# Fitting a minibinder to the RlmB methyltransferase

How can a small helical protein grip a surface where acidic and basic side chains lie close together, alongside a tryptophan and glycine-containing loops? That is the problem at this site on RlmB, the bacterial 23S rRNA (guanosine(2251)-2'-O)-methyltransferase. All structures here are computer models, and every effect on binding is predicted by scoring them rather than measured.

Target sequence: MSRKRSEVGVSRRREGAQRRPRSGEPLQLRLPQGSRLIEGWNPVLEALRAGRRLQQVWLAADQNKNAATLLELAREIGVPVTEVDRQQLSVLTGGDEHQGVAAAAPPYEYVGVDAILERAAARGEEPFLLLLDHIEDPQNLGSLIRTAECAGVHGVVIPTRRAAGVTPAVGKASAGAIEYMPVARVTNLVQEMERLKERGLWVVGAHMEGERSLFDADLRGPVALVIGAEGRGLSRLVAERCDSRVYVPMWGRINSLNASVAGALLMYEVARSRSRIV

Starting binder, 74 residues: MTAIEFLEALAEYAMSQLEQSGATGPARRYFRTALERMDHLVGKFRSSDDPEEREKLARRVVHAFKFFMKSLRR

Predicted structure:
């Protein structure tokens, strides 16, 4: 397969989404400056479903027959879709885990904590917030955001320092939940905890030396859960400023849980108490 | 009436309203937990000698009481 002229070689195309391989040198894809990369089927699909104004979608040629929903959503929003080969995507994403799809999006937009509280009020629900203390692993942050979206959390609060931010890796780990779960960044987590208490929230920390088992705690009402780093747990001041601390009972030889697993247990205990899950 | 006496009276009234309600089982457990939270805040108020902290704690006790009473009437 070849085309050309002369410079008869390869013709380059701009908008208009043309497939144009040429022998020798594939066209390298470039992420627009300042854009965030969204990689993978579910993250791109959820961004489209959320109505995100994506700048570009790249779709592997061998995925085109399976992409009817994605193509329809992109058309409704007016997002350009360019058919590419998988090698071009692998170069763009730096790996082979893209599942044949990627997108360029505007930078992630954090919200203020007040917007999270307004979201709860608009839904007629008592606030349910997740606060993270020293969560630096993007996989843990992504999993926590994903679980929070599933559990009905109204927003996630992270500190600006000693924490992962919402990066492409976090977006991928969240399976696209970052498109629906508001995330706030605060400079002083303890100060924000005090403000939430004054707004009527009960602040509950996960702590190995907590005064009550998670399963004996009643977490109904306005609540903020605080999850700390795996192993280290909550920093001393954060733990001290919680209204209460709960521990996850353990009966095995291993006496610690991954941070995202511990967070999921706490979040679903709140969800259970609110929904009366049998 | 002093501030601590007022807050203690709110907690005592909330307790008496729960007993009058006849709540049993899971509903009673929920309201007892809410009372424990209210008692916790009153205890912190009693042991604090910081006027700013005491004021914040008093507001939280009143908020918890109002929420308790609203929930109990349902």
């Amino acid at each position: 397969m070849s085309r050309k002229r002369s410079e008869v070689g390869v013709s380059r195309r701009r908008e208009g989404a043309q497939r144009r391989p040429r022998s020798g040198e594939p066209l390298q894809l470039r992420l627009p400056q300042g854009s965030r990369l969204i990689e993978g089927w579910n993250p791109v699909l959820e961004a489209l479903r959320a109505g995100r104004r994506l700048q570009q979608v790249w779709l592997a040629a061998d995925q085109n027959k399976n992409a009817a929903t994605l193509l329809e959503l992109a058309r409704e929003i007016g997002v350009p879709v360019t058919e590419v080969d998988r090698q071009q995507l692998s170069v763009l994403t730096g790996g082979d885990e893209h599942q044949g799809v990627a997108a360029a999006a505007p930078p992630y937009e954090y919200v203020g904590v007040d917007a999270i509280l307004e979201r709860a009020a608009a839904r007629g629900e008592e606030p349910f917030l997740l606060l993270l203390d020293h969560i630096e692993d993007p996989q843990n942050l992504g999993s926590l955001i994903r679980t929070a979206e599933c559990a009905g959390v109204h927003g996630v609060v992270i500190p600006t320092r000693r924490a992962a931010g919402v990066t492409p890796a976090v977006g991928k780990a969240s399976a696209g939940a970052i498109e629906y779960m508001p995330v706030a960044r605060v400079t002083n987590l303890v100060q924000e905890m005090e403000r939430l208490k004054e707004r009527g929230l009960w602040v509950v920390g996960a702590h190995m030396e907590g005064e009550r088992s998670l399963f004996d705690a009643d977490l109904r009402g306005p609540v903020a859960l605080v999850i700390g780093a795996e192993g280290r747990g909550l920093s001393r001041l954060v733990a001290e400023r919680c209204d209460s601390r709960v521990y996850v009972p353990m009966w095995g030889r291993i006496n610690s849980l991954n941070a995202s697993v511990a967070g999921a247990l706490l979040m679903y205990e709140v969800a259970r108490s609110r929904s009366r899950i049998v | 009436m002093t501030a601590i006496e007022f807050l203690e009276a709110l907690a005592e009234y909330a307790m008496s309203q729960l007993e009058q309600s006849g709540a049993t089982g899971p509903a009673r457990r929920y309201f007892r937990t809410a009372l424990e939270r209210m008692d916790h805040l009153v205890g912190k108020f009693r042991s604090s000698d910081d006027p700013e902290e005491r004021e914040k704690l008093a507001r939280r006790v009143v908020h918890a009481f109002k929420f308790f009473m609203k929930s109990l009437r349902r």

Each trial mutates the running best, initially this starting binder, and is compared with it.

## Trial 1: H63T

Q: Binder H63, in helix 3, rests against target G200. What does threonine do here?

A: It outperforms the start by a wide margin in silico and becomes the running best. T63 only grazes target E198 and G200, while binder R59 gains a salt bridge to target E198. The smaller side chain may let the helix settle more comfortably.

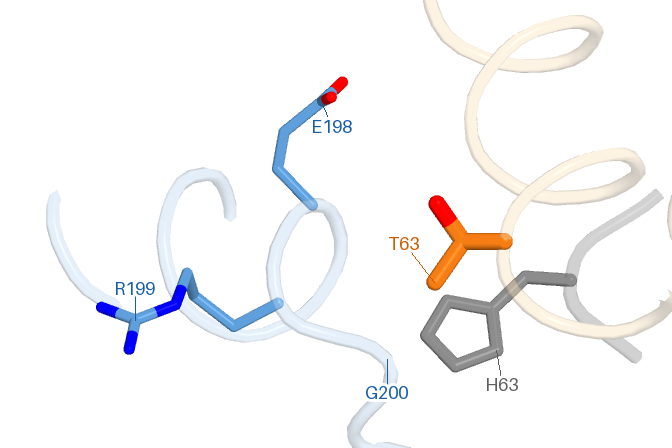
H63T near target E198, R199 and G200, with the old side chain gray, the new one orange and target residues blue. In every panel, a dashed line is a polar contact in that particular model; the description keeps to bonds found in a majority of the models.

## Trial 2: R60E

Q: Binder R60, in helix 3, forms a salt bridge with target D243 and lies against the like-charged target K197. How does reversing its charge fare?

A: The variant is far inferior by the score. It cannot be placed reliably on the target. Glutamate might suit K197, but it probably turns attraction to D243 into repulsion.

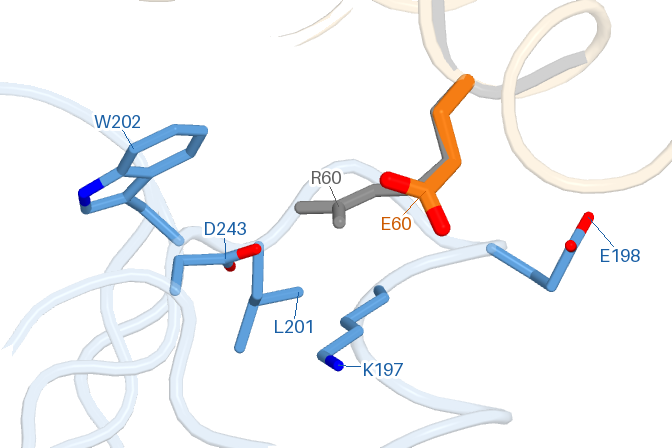
R60E overlaid on the earlier pose, with target K197, W202 and D243.

## Trial 3: R37Q

Q: Binder R37, in helix 2, contacts target W202 and hydrogen-bonds to the backbone of target D218 and R220. What happens with glutamine?

A: It is predicted to be very harmful. Q37 keeps the tryptophan contact but loses the backbone bonds, probably lacking arginine's reach. Binder Y30 and R59 also lose their links to target E126 and E198, respectively, although binder E36 gains a salt bridge to target R212.

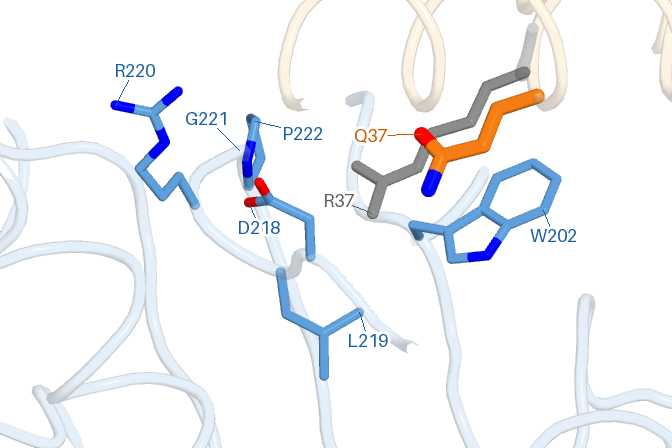
R37Q beside target W202, D218 and R220.

## Trial 4: R37H

Q: What if histidine replaces binder R37 against target W202 and the backbone of D218 and R220?

A: It underperforms badly in silico. No trustworthy binding arrangement emerges. A short ring presumably cannot reproduce arginine's bonds to the loop.

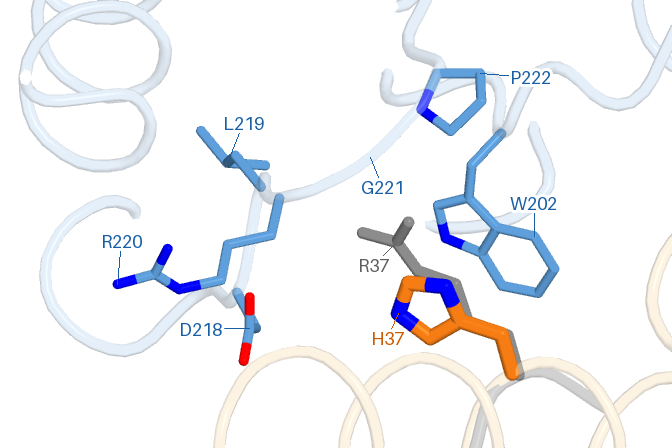
R37H overlaid on the earlier pose, with target W202, D218 and R220.

## Trial 5: K56R

Q: Binder K56, in helix 3, only brushes target E198 in the running best. What does arginine change?

A: The swap is predicted to be harmless, without helping, and K56 stays. R56 sits near the like-charged target R241, apparently too peripheral to matter much.

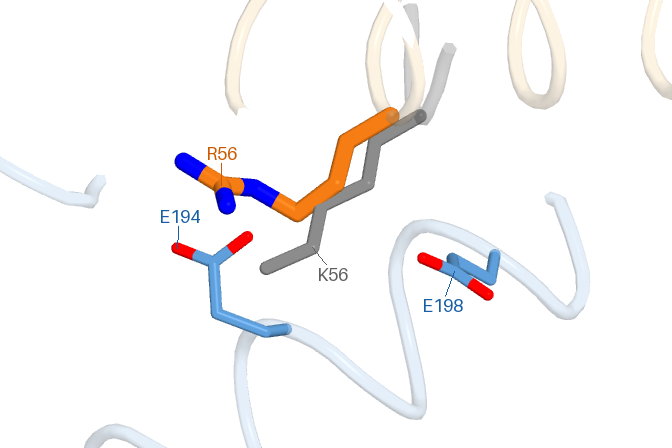
K56R near target E194 and E198.

## Trial 6: Y30L

Q: Binder Y30, in helix 2, hydrogen-bonds to target E126 and lies against both it and target R220. How does leucine compare?

A: Leucine is inferior by the score. It merely skims target E126, R220 and G221, and binder R59 loses its salt bridge. Tyrosine's broad ring and hydroxyl probably suit these charged neighbours better.

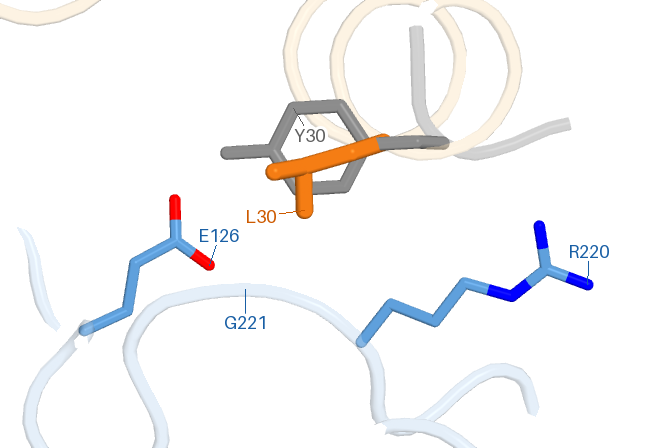
Y30L beside target E126, R220 and G221.

## Trial 7: R59Y

Q: Binder R59, in helix 3, makes a salt bridge with target E198. What follows from substituting tyrosine?

A: The designs are about level in silico, so R59 remains. Y59 leans against E198. Either that contact compensates, or the salt bridge contributes little.

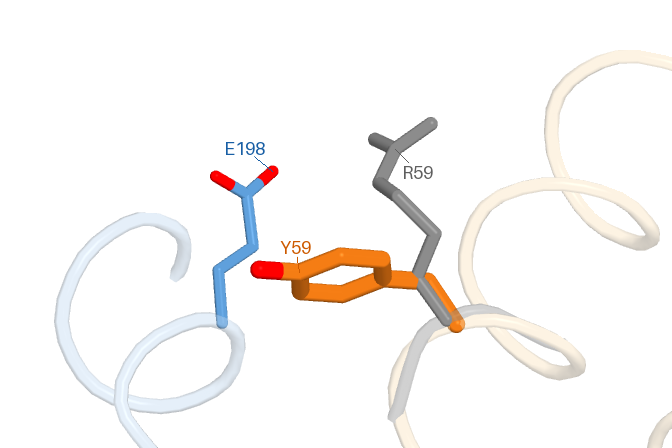
R59Y beside target E198.

## Trial 8: R60Y

Q: Binder R60 touches target K197 and pairs with target D243. How does an aromatic side chain do there?

A: The prediction is that tyrosine is very harmful. The complex no longer models convincingly, suggesting that bulk cannot replace a positive charge facing D243.

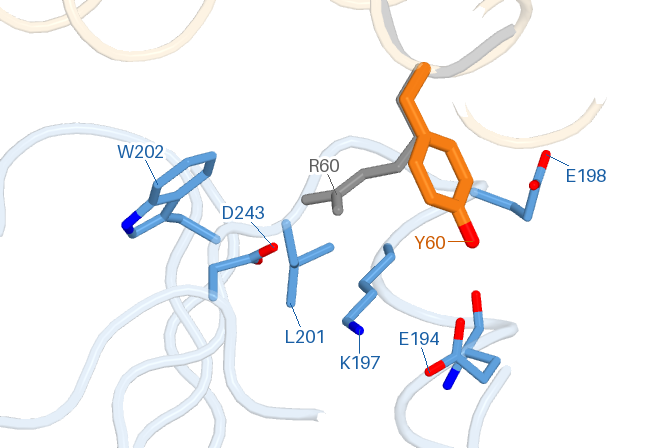
R60Y overlaid on the earlier pose, with target K197, W202 and D243.

## Trial 9: T33R

Q: Binder T33, in helix 2, touches and hydrogen-bonds to target D218. What does arginine do opposite this acid?

A: It strongly underperforms the running best in silico. R33 still touches D218 but forms no salt bridge, instead bonding to the backbone of target D216 and approaching positive target R212. The long side chain seems to overshoot a partner that threonine reaches neatly.

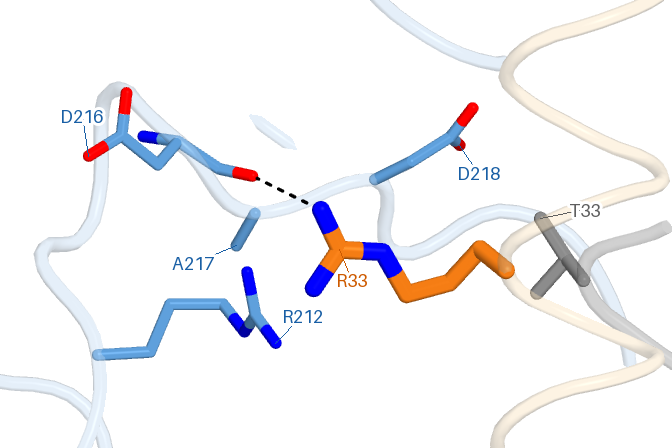
T33R among target R212, D216 and D218.

## Trial 10: R60D

Q: What happens when aspartate replaces binder R60, the neighbour of target K197 and partner of target D243?

A: By the score, aspartate is far inferior. Its placement on the target is uncertain. As with glutamate, the likely problem is an acid facing D243.

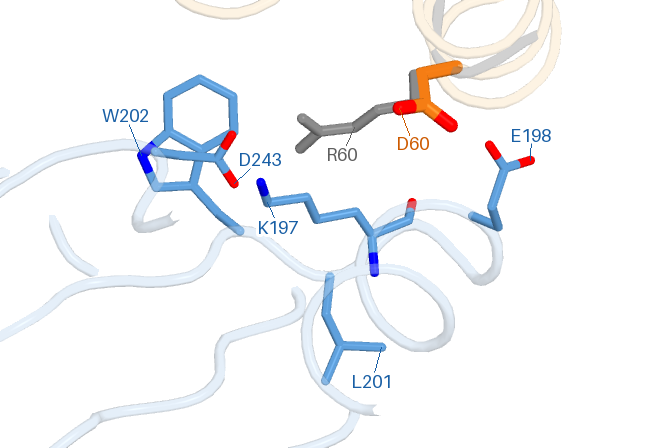
R60D overlaid on the earlier pose, with target K197, W202 and D243.

## Trial 11: K56Y

Q: Binder K56 makes glancing contact with target E198. What does tyrosine bring?

A: It is predicted to make little difference, and is not kept. Y56 lies along target E194, K197 and E198 and hydrogen-bonds to E194, including its backbone. Binder T63 also gains a bond to the target E198 backbone. These added contacts do not explain the flat result.

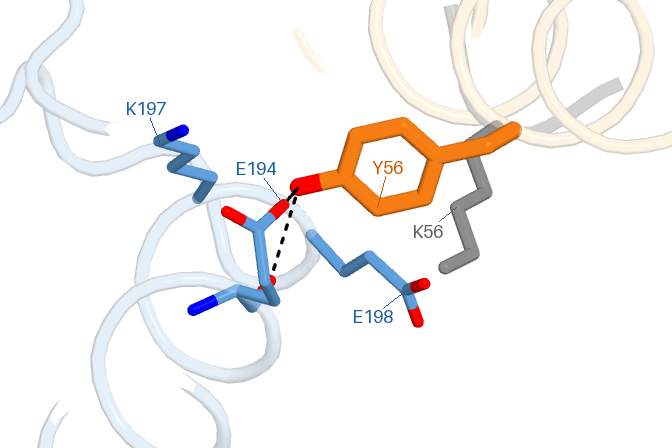
K56Y beside target E194, K197 and E198.

## Trial 12: A64L

Q: Binder A64, in helix 3, has no consistent contact with the target. What is the effect of leucine?

A: Leucine is predicted to be helpful, and H63T/A64L becomes the running best. L64 reaches target G200. Glycine leaves its backbone accessible, and the larger nonpolar side chain probably fills space above it.

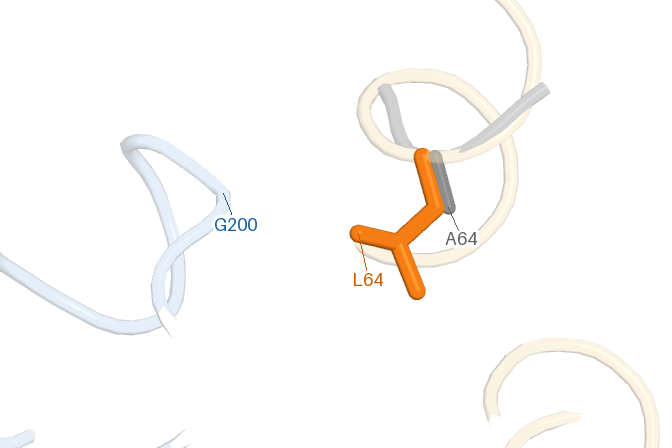
A64L beside target G200.

## Trial 13: R60E

Q: With L64 in place, binder R60 still touches target K197 and pairs with target D243. How does glutamate fare in this background?

A: Again it underperforms severely in silico. No dependable complex is found, so the added leucine apparently cannot offset the charge reversal.

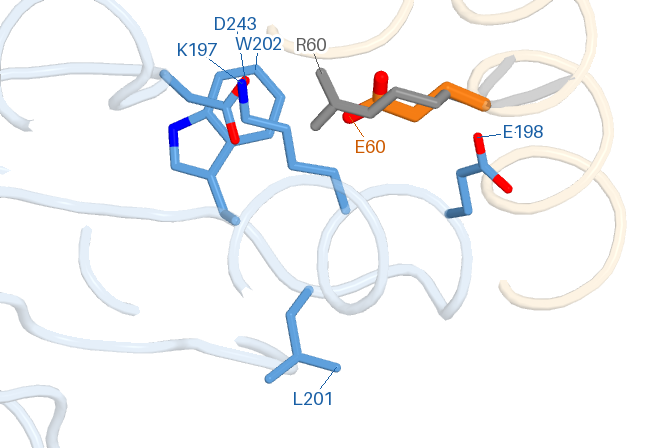
R60E overlaid on the earlier pose, with target K197, W202 and D243.

## Trial 14: R60L

Q: What if leucine takes over from binder R60 beside target K197 and D243?

A: This variant is far inferior by the score. Its binding position is unresolved. Leucine adds no negative charge, so losing arginine's reach and salt bridge seems damaging enough by itself.

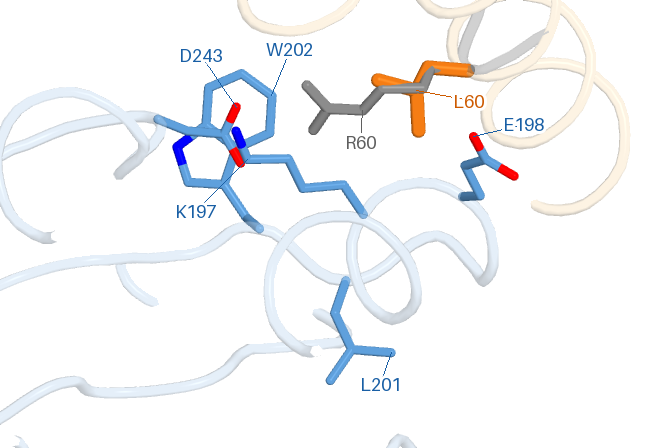
R60L overlaid on the earlier pose, with target K197, W202 and D243.

## Trial 15: L64S

Q: Binder L64 covers target G200. How does a small polar serine compare?

A: Serine is predicted to be harmful. Like alanine, it makes no lasting target contact, supporting the idea that this position needs enough size to reach G200.

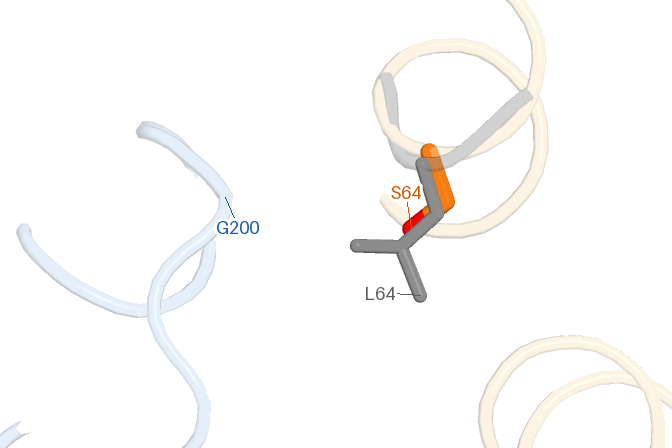
L64S near target G200.

## Trial 16: L41F

Q: Binder L41, in helix 2, nestles against target W202. What happens when phenylalanine faces that ring?

A: It underperforms by a large margin in silico. The models give no credible docking arrangement. The wider, rigid ring may crowd a space that fits leucine.

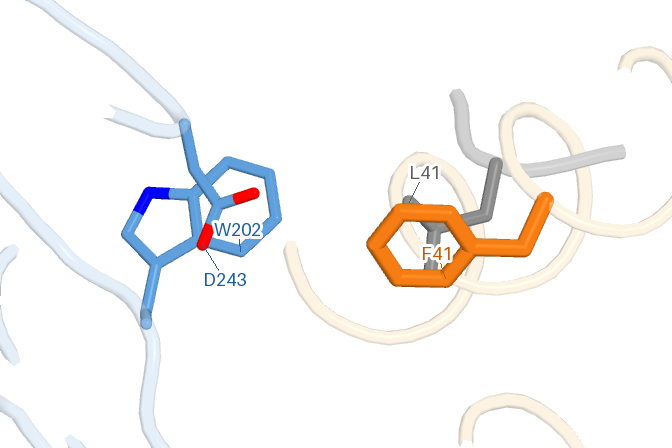
L41F overlaid on the earlier pose, with target W202 and D243.

## Trial 17: P26E

Q: Binder P26, in helix 2, makes no persistent target contact. What does glutamate do here?

A: The variant is superior by the score and becomes the running best. E26 forms a salt bridge with target R220, and binder T33 now touches R220 too. The charge pair is the likely reason, though removing proline may also adjust the helix.

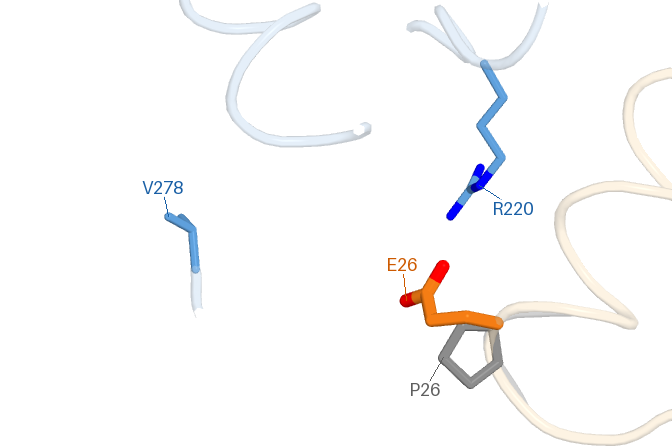
P26E near target R220 and V278.

## The resulting design

The overall best is P26E/H63T/A64L. It far outperforms the start in silico, with a confidently modelled interface.

Final sequence: MTAIEFLEALAEYAMSQLEQSGATGEARRYFRTALERMDHLVGKFRSSDDPEEREKLARRVVTLFKFFMKSLRR

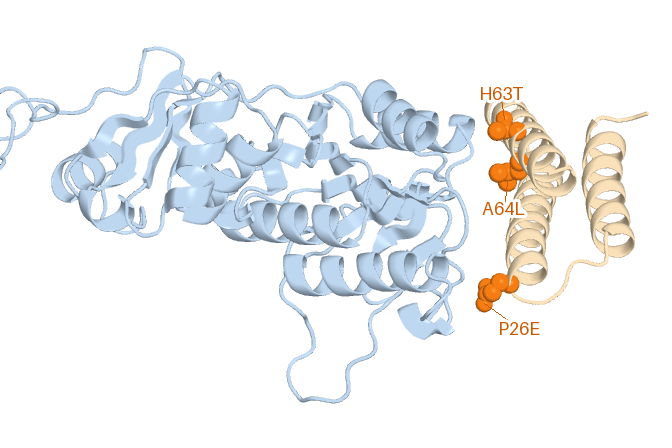
The whole final complex, with the target pale blue, the binder pale orange and side chains that differ from the start as orange spheres.

## What this target wants

The predictions favor arginine at two binder positions: R37, which contacts target W202 and bonds to the backbone of target D218 and R220, and R60, which pairs with target D243 despite nearby K197. Every replacement tried at either is predicted to be very harmful.

Along binder helix 2, they favor glutamate at 26 for target R220, tyrosine at 30 for target E126, a short hydrogen-bonding threonine at 33 for target D218, and leucine at 41 against target W202. In binder helix 3, they favor threonine over histidine at 63 and a sizeable nonpolar leucine at 64, over target G200. Binder positions 56 and 59 tolerate the substitutions tried, without predicted gain.

On this evidence, the binder should avoid acids facing target D243, a long basic side chain at 33, leucine at 30, phenylalanine at 41 and small residues at 64.